# Mutations in a minibinder against a DUF3225 domain-containing protein

The target is a DUF3225 domain-containing protein from Micromonosporaceae.

Target sequence: MEIDRADVVAEVTTAFAGYEQALVDGDAERICGYFWDSDRTVRFGLADHQYGLEEQRKWRAAQPPLPPGRRLVDPVITTFGLDLAVVTTRFGYVGTAATGRQTQTWVRLPVGWRIVTAHVSEPLPAAPEV

Starting binder sequence: GERRPLTQEEMRREIERLHAKDPAKFPPPENLEEFLRVFEALKAAVGEDREIPTDPATIAVYFEMYRTGRLAAELERLR

Backbone model:
Amino acid sequence: MEIDRADVVAEVTTAFAGYEQALVDGDAERICGYFWDSDRTVRFGLADHQYGLEEQRKWRAAQPPLPPGRRLVDPVITTFGLDLAVVTTRFGYVGTAATGRQTQTWVRLPVGWRIVTAHVSEPLPAAPEV
Amino acid sequence: GERRPLTQEEMRREIERLHAKDPAKFPPPENLEEFLRVFEALKAAVGEDREIPTDPATIAVYFEMYRTGRLAAELERLR
């Protein structure tokens, strides 16, 4: 199994950049098009979760646009063989610290690269001192 | 934007334009020629019949990977 084969990394980078542009555009249908169309696709958001793409479609249709100025910090794209990738990045918005984190598992399906699992988090506030 | 990837000269001009609008996301003048050289090496490693898209979102991801040293590390593995 070859890790980070150049053409595979390039394919995943293109798909990931397209997904990020769909987020910035607030295009719910395009965003969902980057996900595996299955009831087994799972997304955990900062304050929400969706089991299956149909739950995500409903959730995204109800969301307001993202704040402006979304930026990525230190994206990492790692590929395993021809058909599996993991993408991680931190993210933030203009005027804020980049506290967001996202992890995505991508798989090459017959229809192209798709996210099969996604997780978004940010650090918890510090615990009060005793 | 356009589906056709830019030539290297078109890419240089486009990056200069993008950097003027968003200096944090795109290569500054002092890094531009090195970034273009790295990007050309990546295109060669991917293969002659395969083109890497050169839309602004894709360029920004590659530049962030360049800034963090990850793009250079990948090219070292391809030697």

All structures here are computed, and every effect on binding is a prediction drawn from them, not a measurement.

## 1. T68->S

With T68->S, affinity for the target is predicted to increase. In binder helix 3, serine rests against target D74 just as threonine does, while binder R70 loses its salt bridge to that aspartate. The contacts do not explain the gain. This design becomes the current lead.

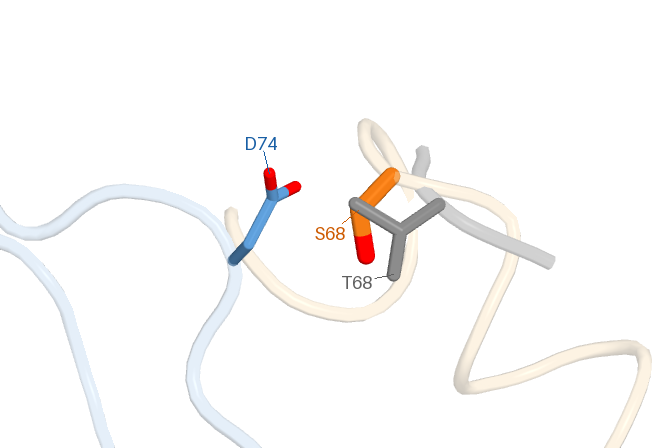
T68->S beside target D74, with the old side chain gray, the new one orange and the target blue. Each close-up shows one of several predicted models, with close polar atoms joined by dashes; the description keeps to bonds found in a majority of the models.

## 2. R50->Y

The predicted affinity conferred by R50->Y falls far below that of the current lead. The binder's loop arginine forms a salt bridge with target D7, despite lying near the positive target R5. Tyrosine cannot form that bridge, but the variant cannot be placed reliably on the target, so the cause is uncertain.

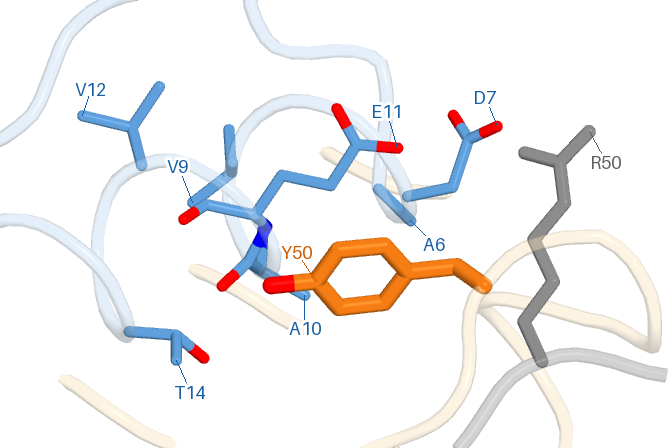
R50->Y laid onto the earlier design's pose, near target D7, A10, E11 and T14.

## 3. E74->L

The E74->L variant is predicted to bind far better. In binder helix 4, glutamate sits against the like-charged target D4, whereas leucine contacts both D4 and V9. Replacing repulsion with nonpolar contact probably helps. Target D74 also gains a hydrogen bond from binder S68 and regains its salt bridge with binder R70. This design becomes the current lead.

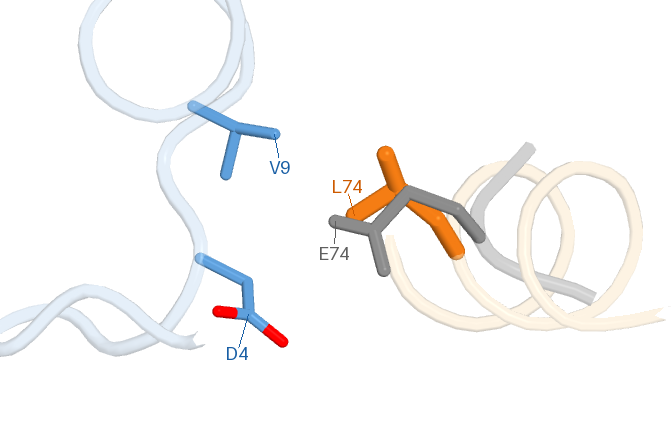
E74->L with target D4 and V9.

## 4. R70->P

The computed verdict on R70->P is reduced binding. The arginine in binder helix 4 pairs with target D74 and lies against V76, while proline only grazes target P75 and V76. Binder S68 loses its hydrogen bond, and binder E64 now sits near the like-charged target D74. These polar changes likely outweigh the packing gained by binder E64 and M65.

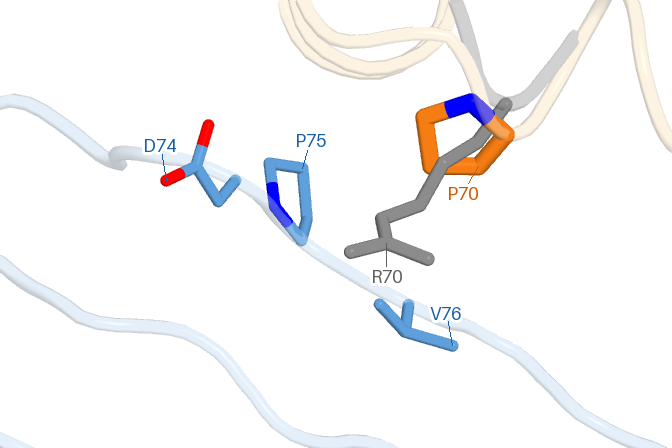
R70->P with target D74, P75 and V76.

## 5. M65->F

Once M65->F is introduced, the modeled interaction weakens. Methionine in binder helix 3 only brushes the target, whereas phenylalanine presses against target T13, F16, P75, V76 and I77. The binder shifts, bringing its L42 and A45 into contact but pulling its V46 off target A6 and D7. The ring may be too bulky for the original fit.

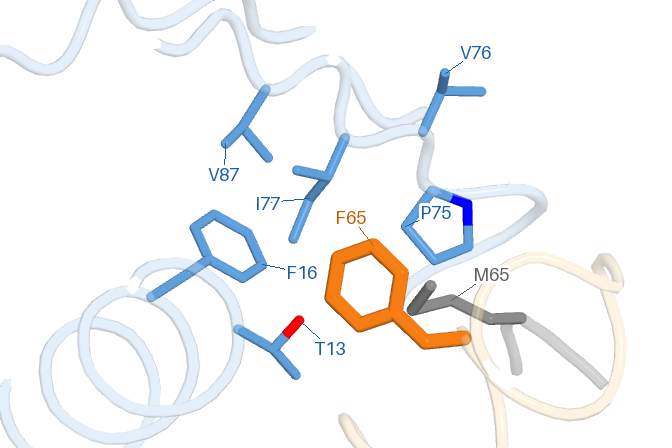
M65->F with target T13, F16, P75, V76 and I77.

## 6. R70->M

If R70->M is applied, binding is expected to drop sharply. Methionine keeps the contact with target V76 and reaches I77, but target D74 loses both the salt bridge and its hydrogen bond from binder S68. As with proline, the missing positive charge is a likely cause.

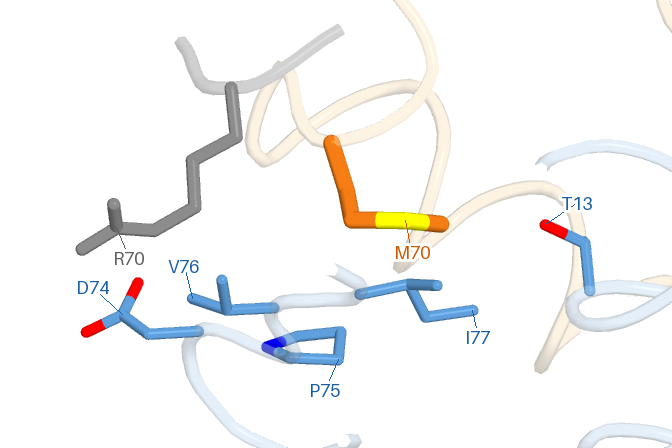
R70->M with target D74, V76 and I77.

## 7. Y62->V

With Y62->V, affinity is predicted to decrease greatly. Tyrosine in binder helix 3 lies against target T13, which the shorter valine scarcely reaches. Binder R50 also loses its hold on target D7, and binder S68 its hydrogen bond, suggesting that the ring helps seat the wider interface.

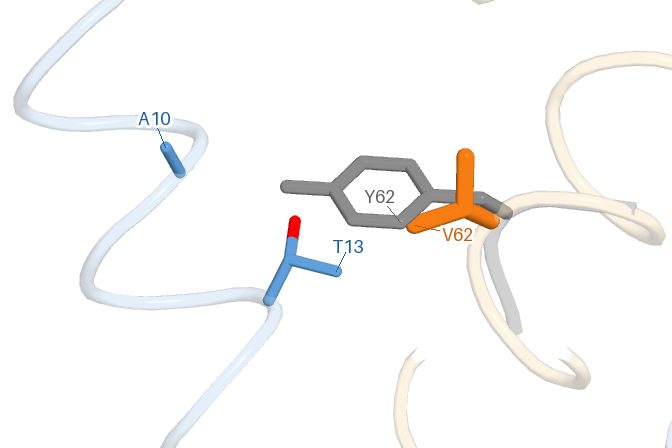
Y62->V with target A10 and T13.

## 8. A57->Y

The modeled affinity conferred by A57->Y trails that of the current lead by a wide margin. Alanine in binder helix 3 fits against target A17. Tyrosine reaches target Q21 and V24 instead, and binder S68 parts from target D74. The close approach to A17 appears to need a small side chain.

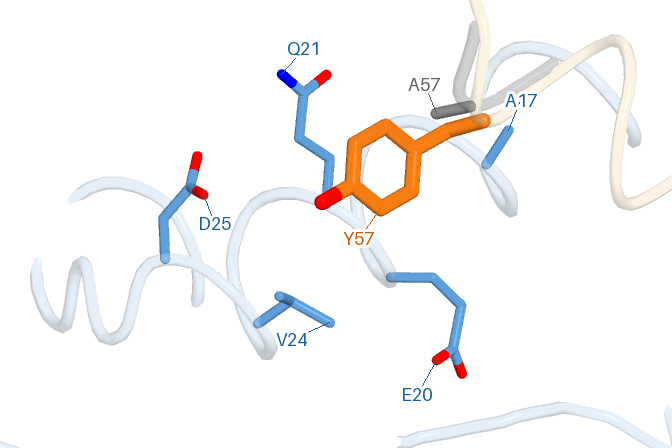
A57->Y with target A17, Q21 and V24.

## 9. E64->D

The E64->D variant is predicted to bind far worse. Glutamate in binder helix 3 contacts target L72 and P75. The shorter aspartate loses L72 and puts its charge near target D74, which separates from binder S68 and R70. Lost reach and added repulsion probably both contribute.

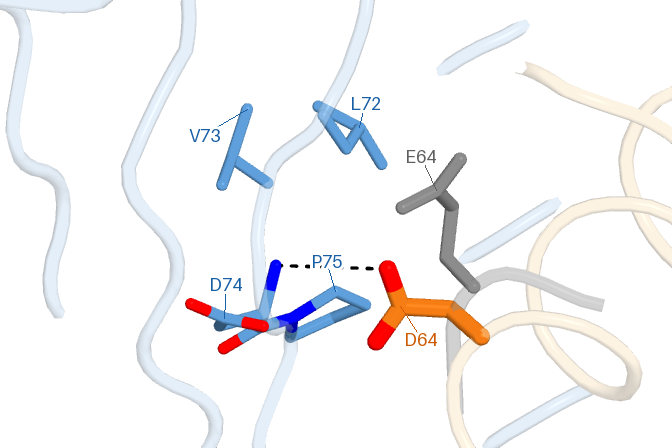
E64->D with target L72, D74 and P75.

## 10. V46->F

The computed verdict on V46->F is weaker binding. Valine in binder helix 2 meets target A6 and D7, and phenylalanine adds A10. However, binder L74 leaves target D4 and binder S68 loses its hydrogen bond, so accommodating the ring may disturb the fit elsewhere.

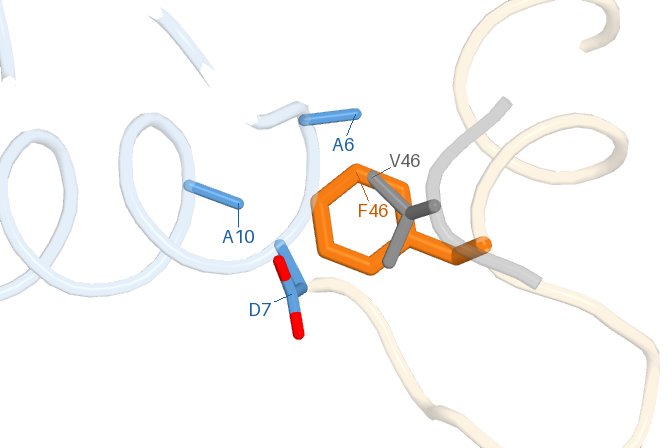
V46->F with target A6, D7 and A10.

## 11. E64->S

Once E64->S is introduced, the predicted interaction weakens. Serine keeps glutamate's contact with target P75 but not L72, and target D74 loses its polar links to binder S68 and R70. Length again seems to matter. The penalty is smaller than with aspartate, perhaps because serine brings no negative charge near target D74.

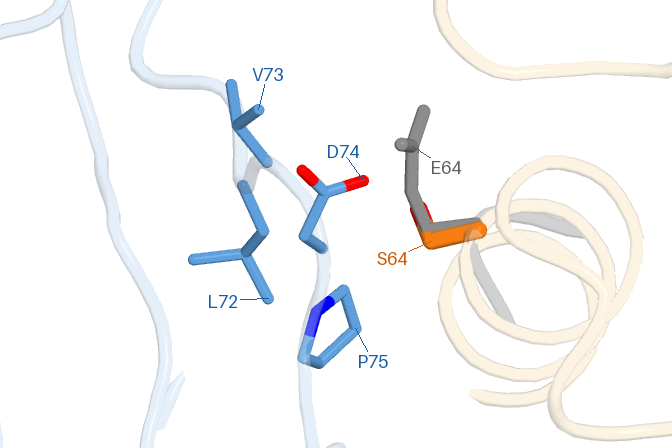
E64->S with target L72, D74 and P75.

## 12. A57->I

If A57->I is applied, binding is expected to fall steeply. Isoleucine retains target A17 and adds E20 and Q21, but the binder shifts. Despite new contacts elsewhere, binder V61 leaves target A17 and binder S68 leaves target D74. Like tyrosine, isoleucine appears too large here.

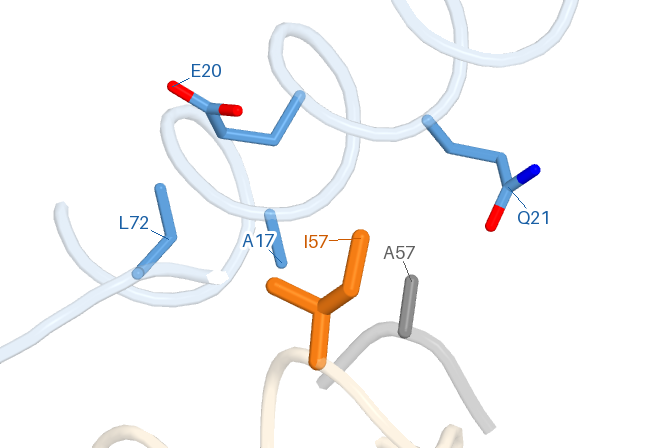
A57->I with target A17, E20 and Q21.

## 13. L74->N

With L74->N, affinity is predicted to decrease. The binder's leucine touches target D4 and V9, while the polar asparagine makes no lasting contact. Both are uncharged, which suggests that leucine offers useful nonpolar surface as well as relief from the original glutamate's repulsion.

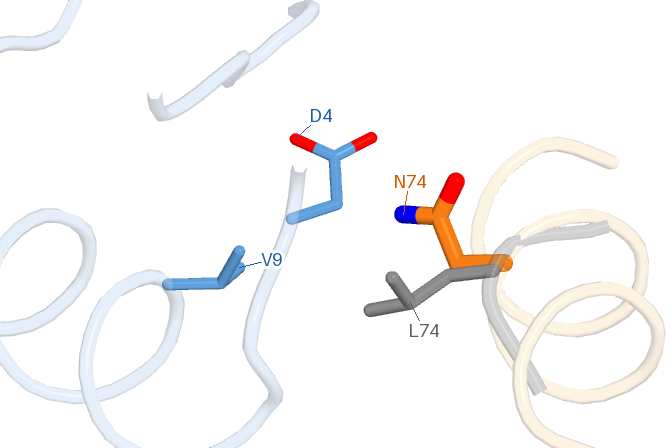
L74->N with target D4 and V9.

## 14. R50->Y

The predicted affinity conferred by R50->Y, now on a binder carrying L74, exceeds that of the current lead. Arginine's salt bridges to target D7 and E11 give way to tyrosine's contacts with A10 and E11 and a hydrogen bond to T14. A ring with a polar tip seems to suit this target helix, although binder L74 loses target V9.

Only E74->L distinguishes this design from design 2, so the tyrosine's modeled effect depends on its background. This design becomes the current lead.

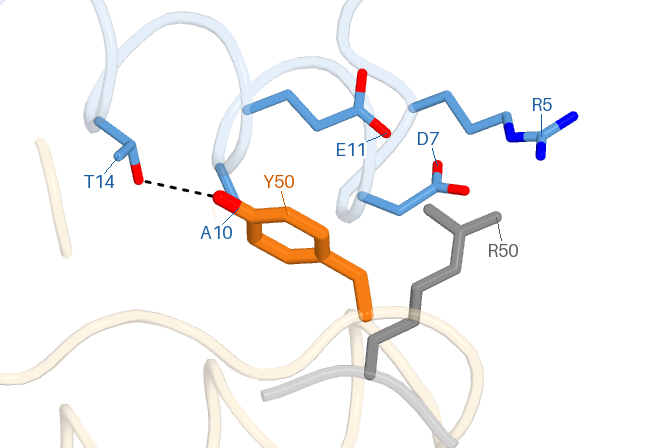
R50->Y with target D7, A10, E11 and T14.

## 15. D49->E

The D49->E variant is predicted to bind far worse. Neither residue at this binder loop position has a stable contact with the target. Elsewhere, binder R70 loses its salt bridge, binder E64 nears the like-charged target D74, and binder L74 leaves target D4. The effect seems indirect, and the contacts do not show how it arises.

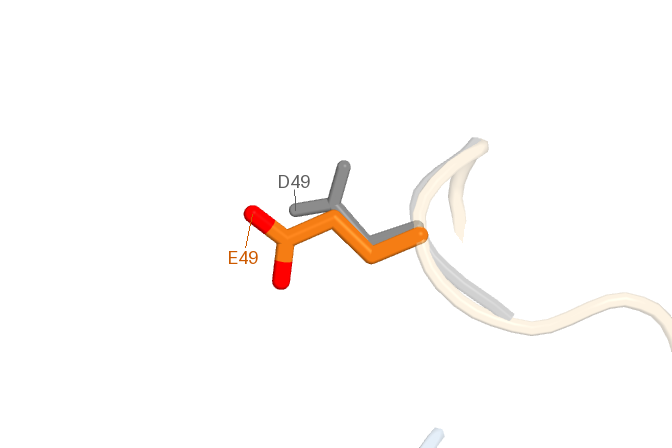
D49->E, with no target residue near enough to draw.

## 16. K25->R

The computed verdict on K25->R is essentially unchanged binding. The binder's loop lysine skims target R70, and arginine skims target Q21 instead. Both contacts are probably too light to matter, and the current lead keeps K25.

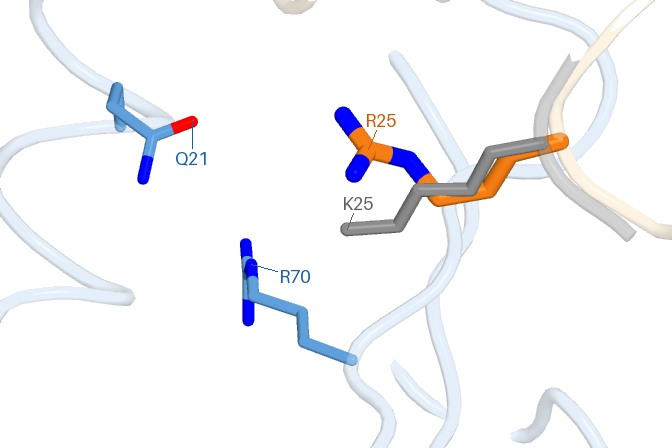
K25->R with target Q21 and R70.

## Final design and target preferences

The best design is design 14, which carries T68->S, E74->L and R50->Y and is predicted to bind far better than the starting binder.

Final binder sequence: GERRPLTQEEMRREIERLHAKDPAKFPPPENLEEFLRVFEALKAAVGEDYEIPTDPATIAVYFEMYRSGRLAALLERLR

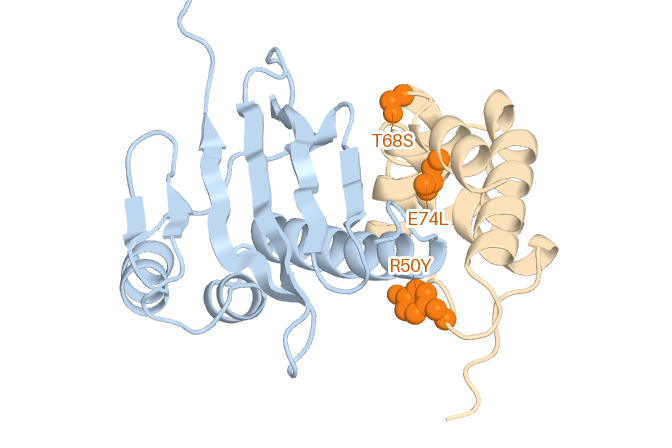
The final complex, with the target pale blue, the binder pale orange and the mutated side chains as orange spheres.

Around target D74, the predictions favor a positive arginine at binder position 70, a long glutamate at 64 that reaches target L72, and serine over threonine at 68. Beside target D4, they favor a nonpolar leucine at binder position 74. With that leucine present, they prefer tyrosine at binder position 50, against target A10, E11 and T14.

Along the target helix, they favor a small alanine at binder position 57, a large tyrosine at 62 and a compact valine at 46. Binder I52, P53, V61, R77 and L78 complete the modeled interface, but their alternatives are untested.

The predictions disfavor added bulk at binder positions 46, 57 and 65, shorter side chains at 62 and 64, loss of the charge at 70, acidic or polar residues at 74, and glutamate at 49. Extra local contact tends not to raise predicted affinity when it shifts the binder or disrupts the bonds to target D74.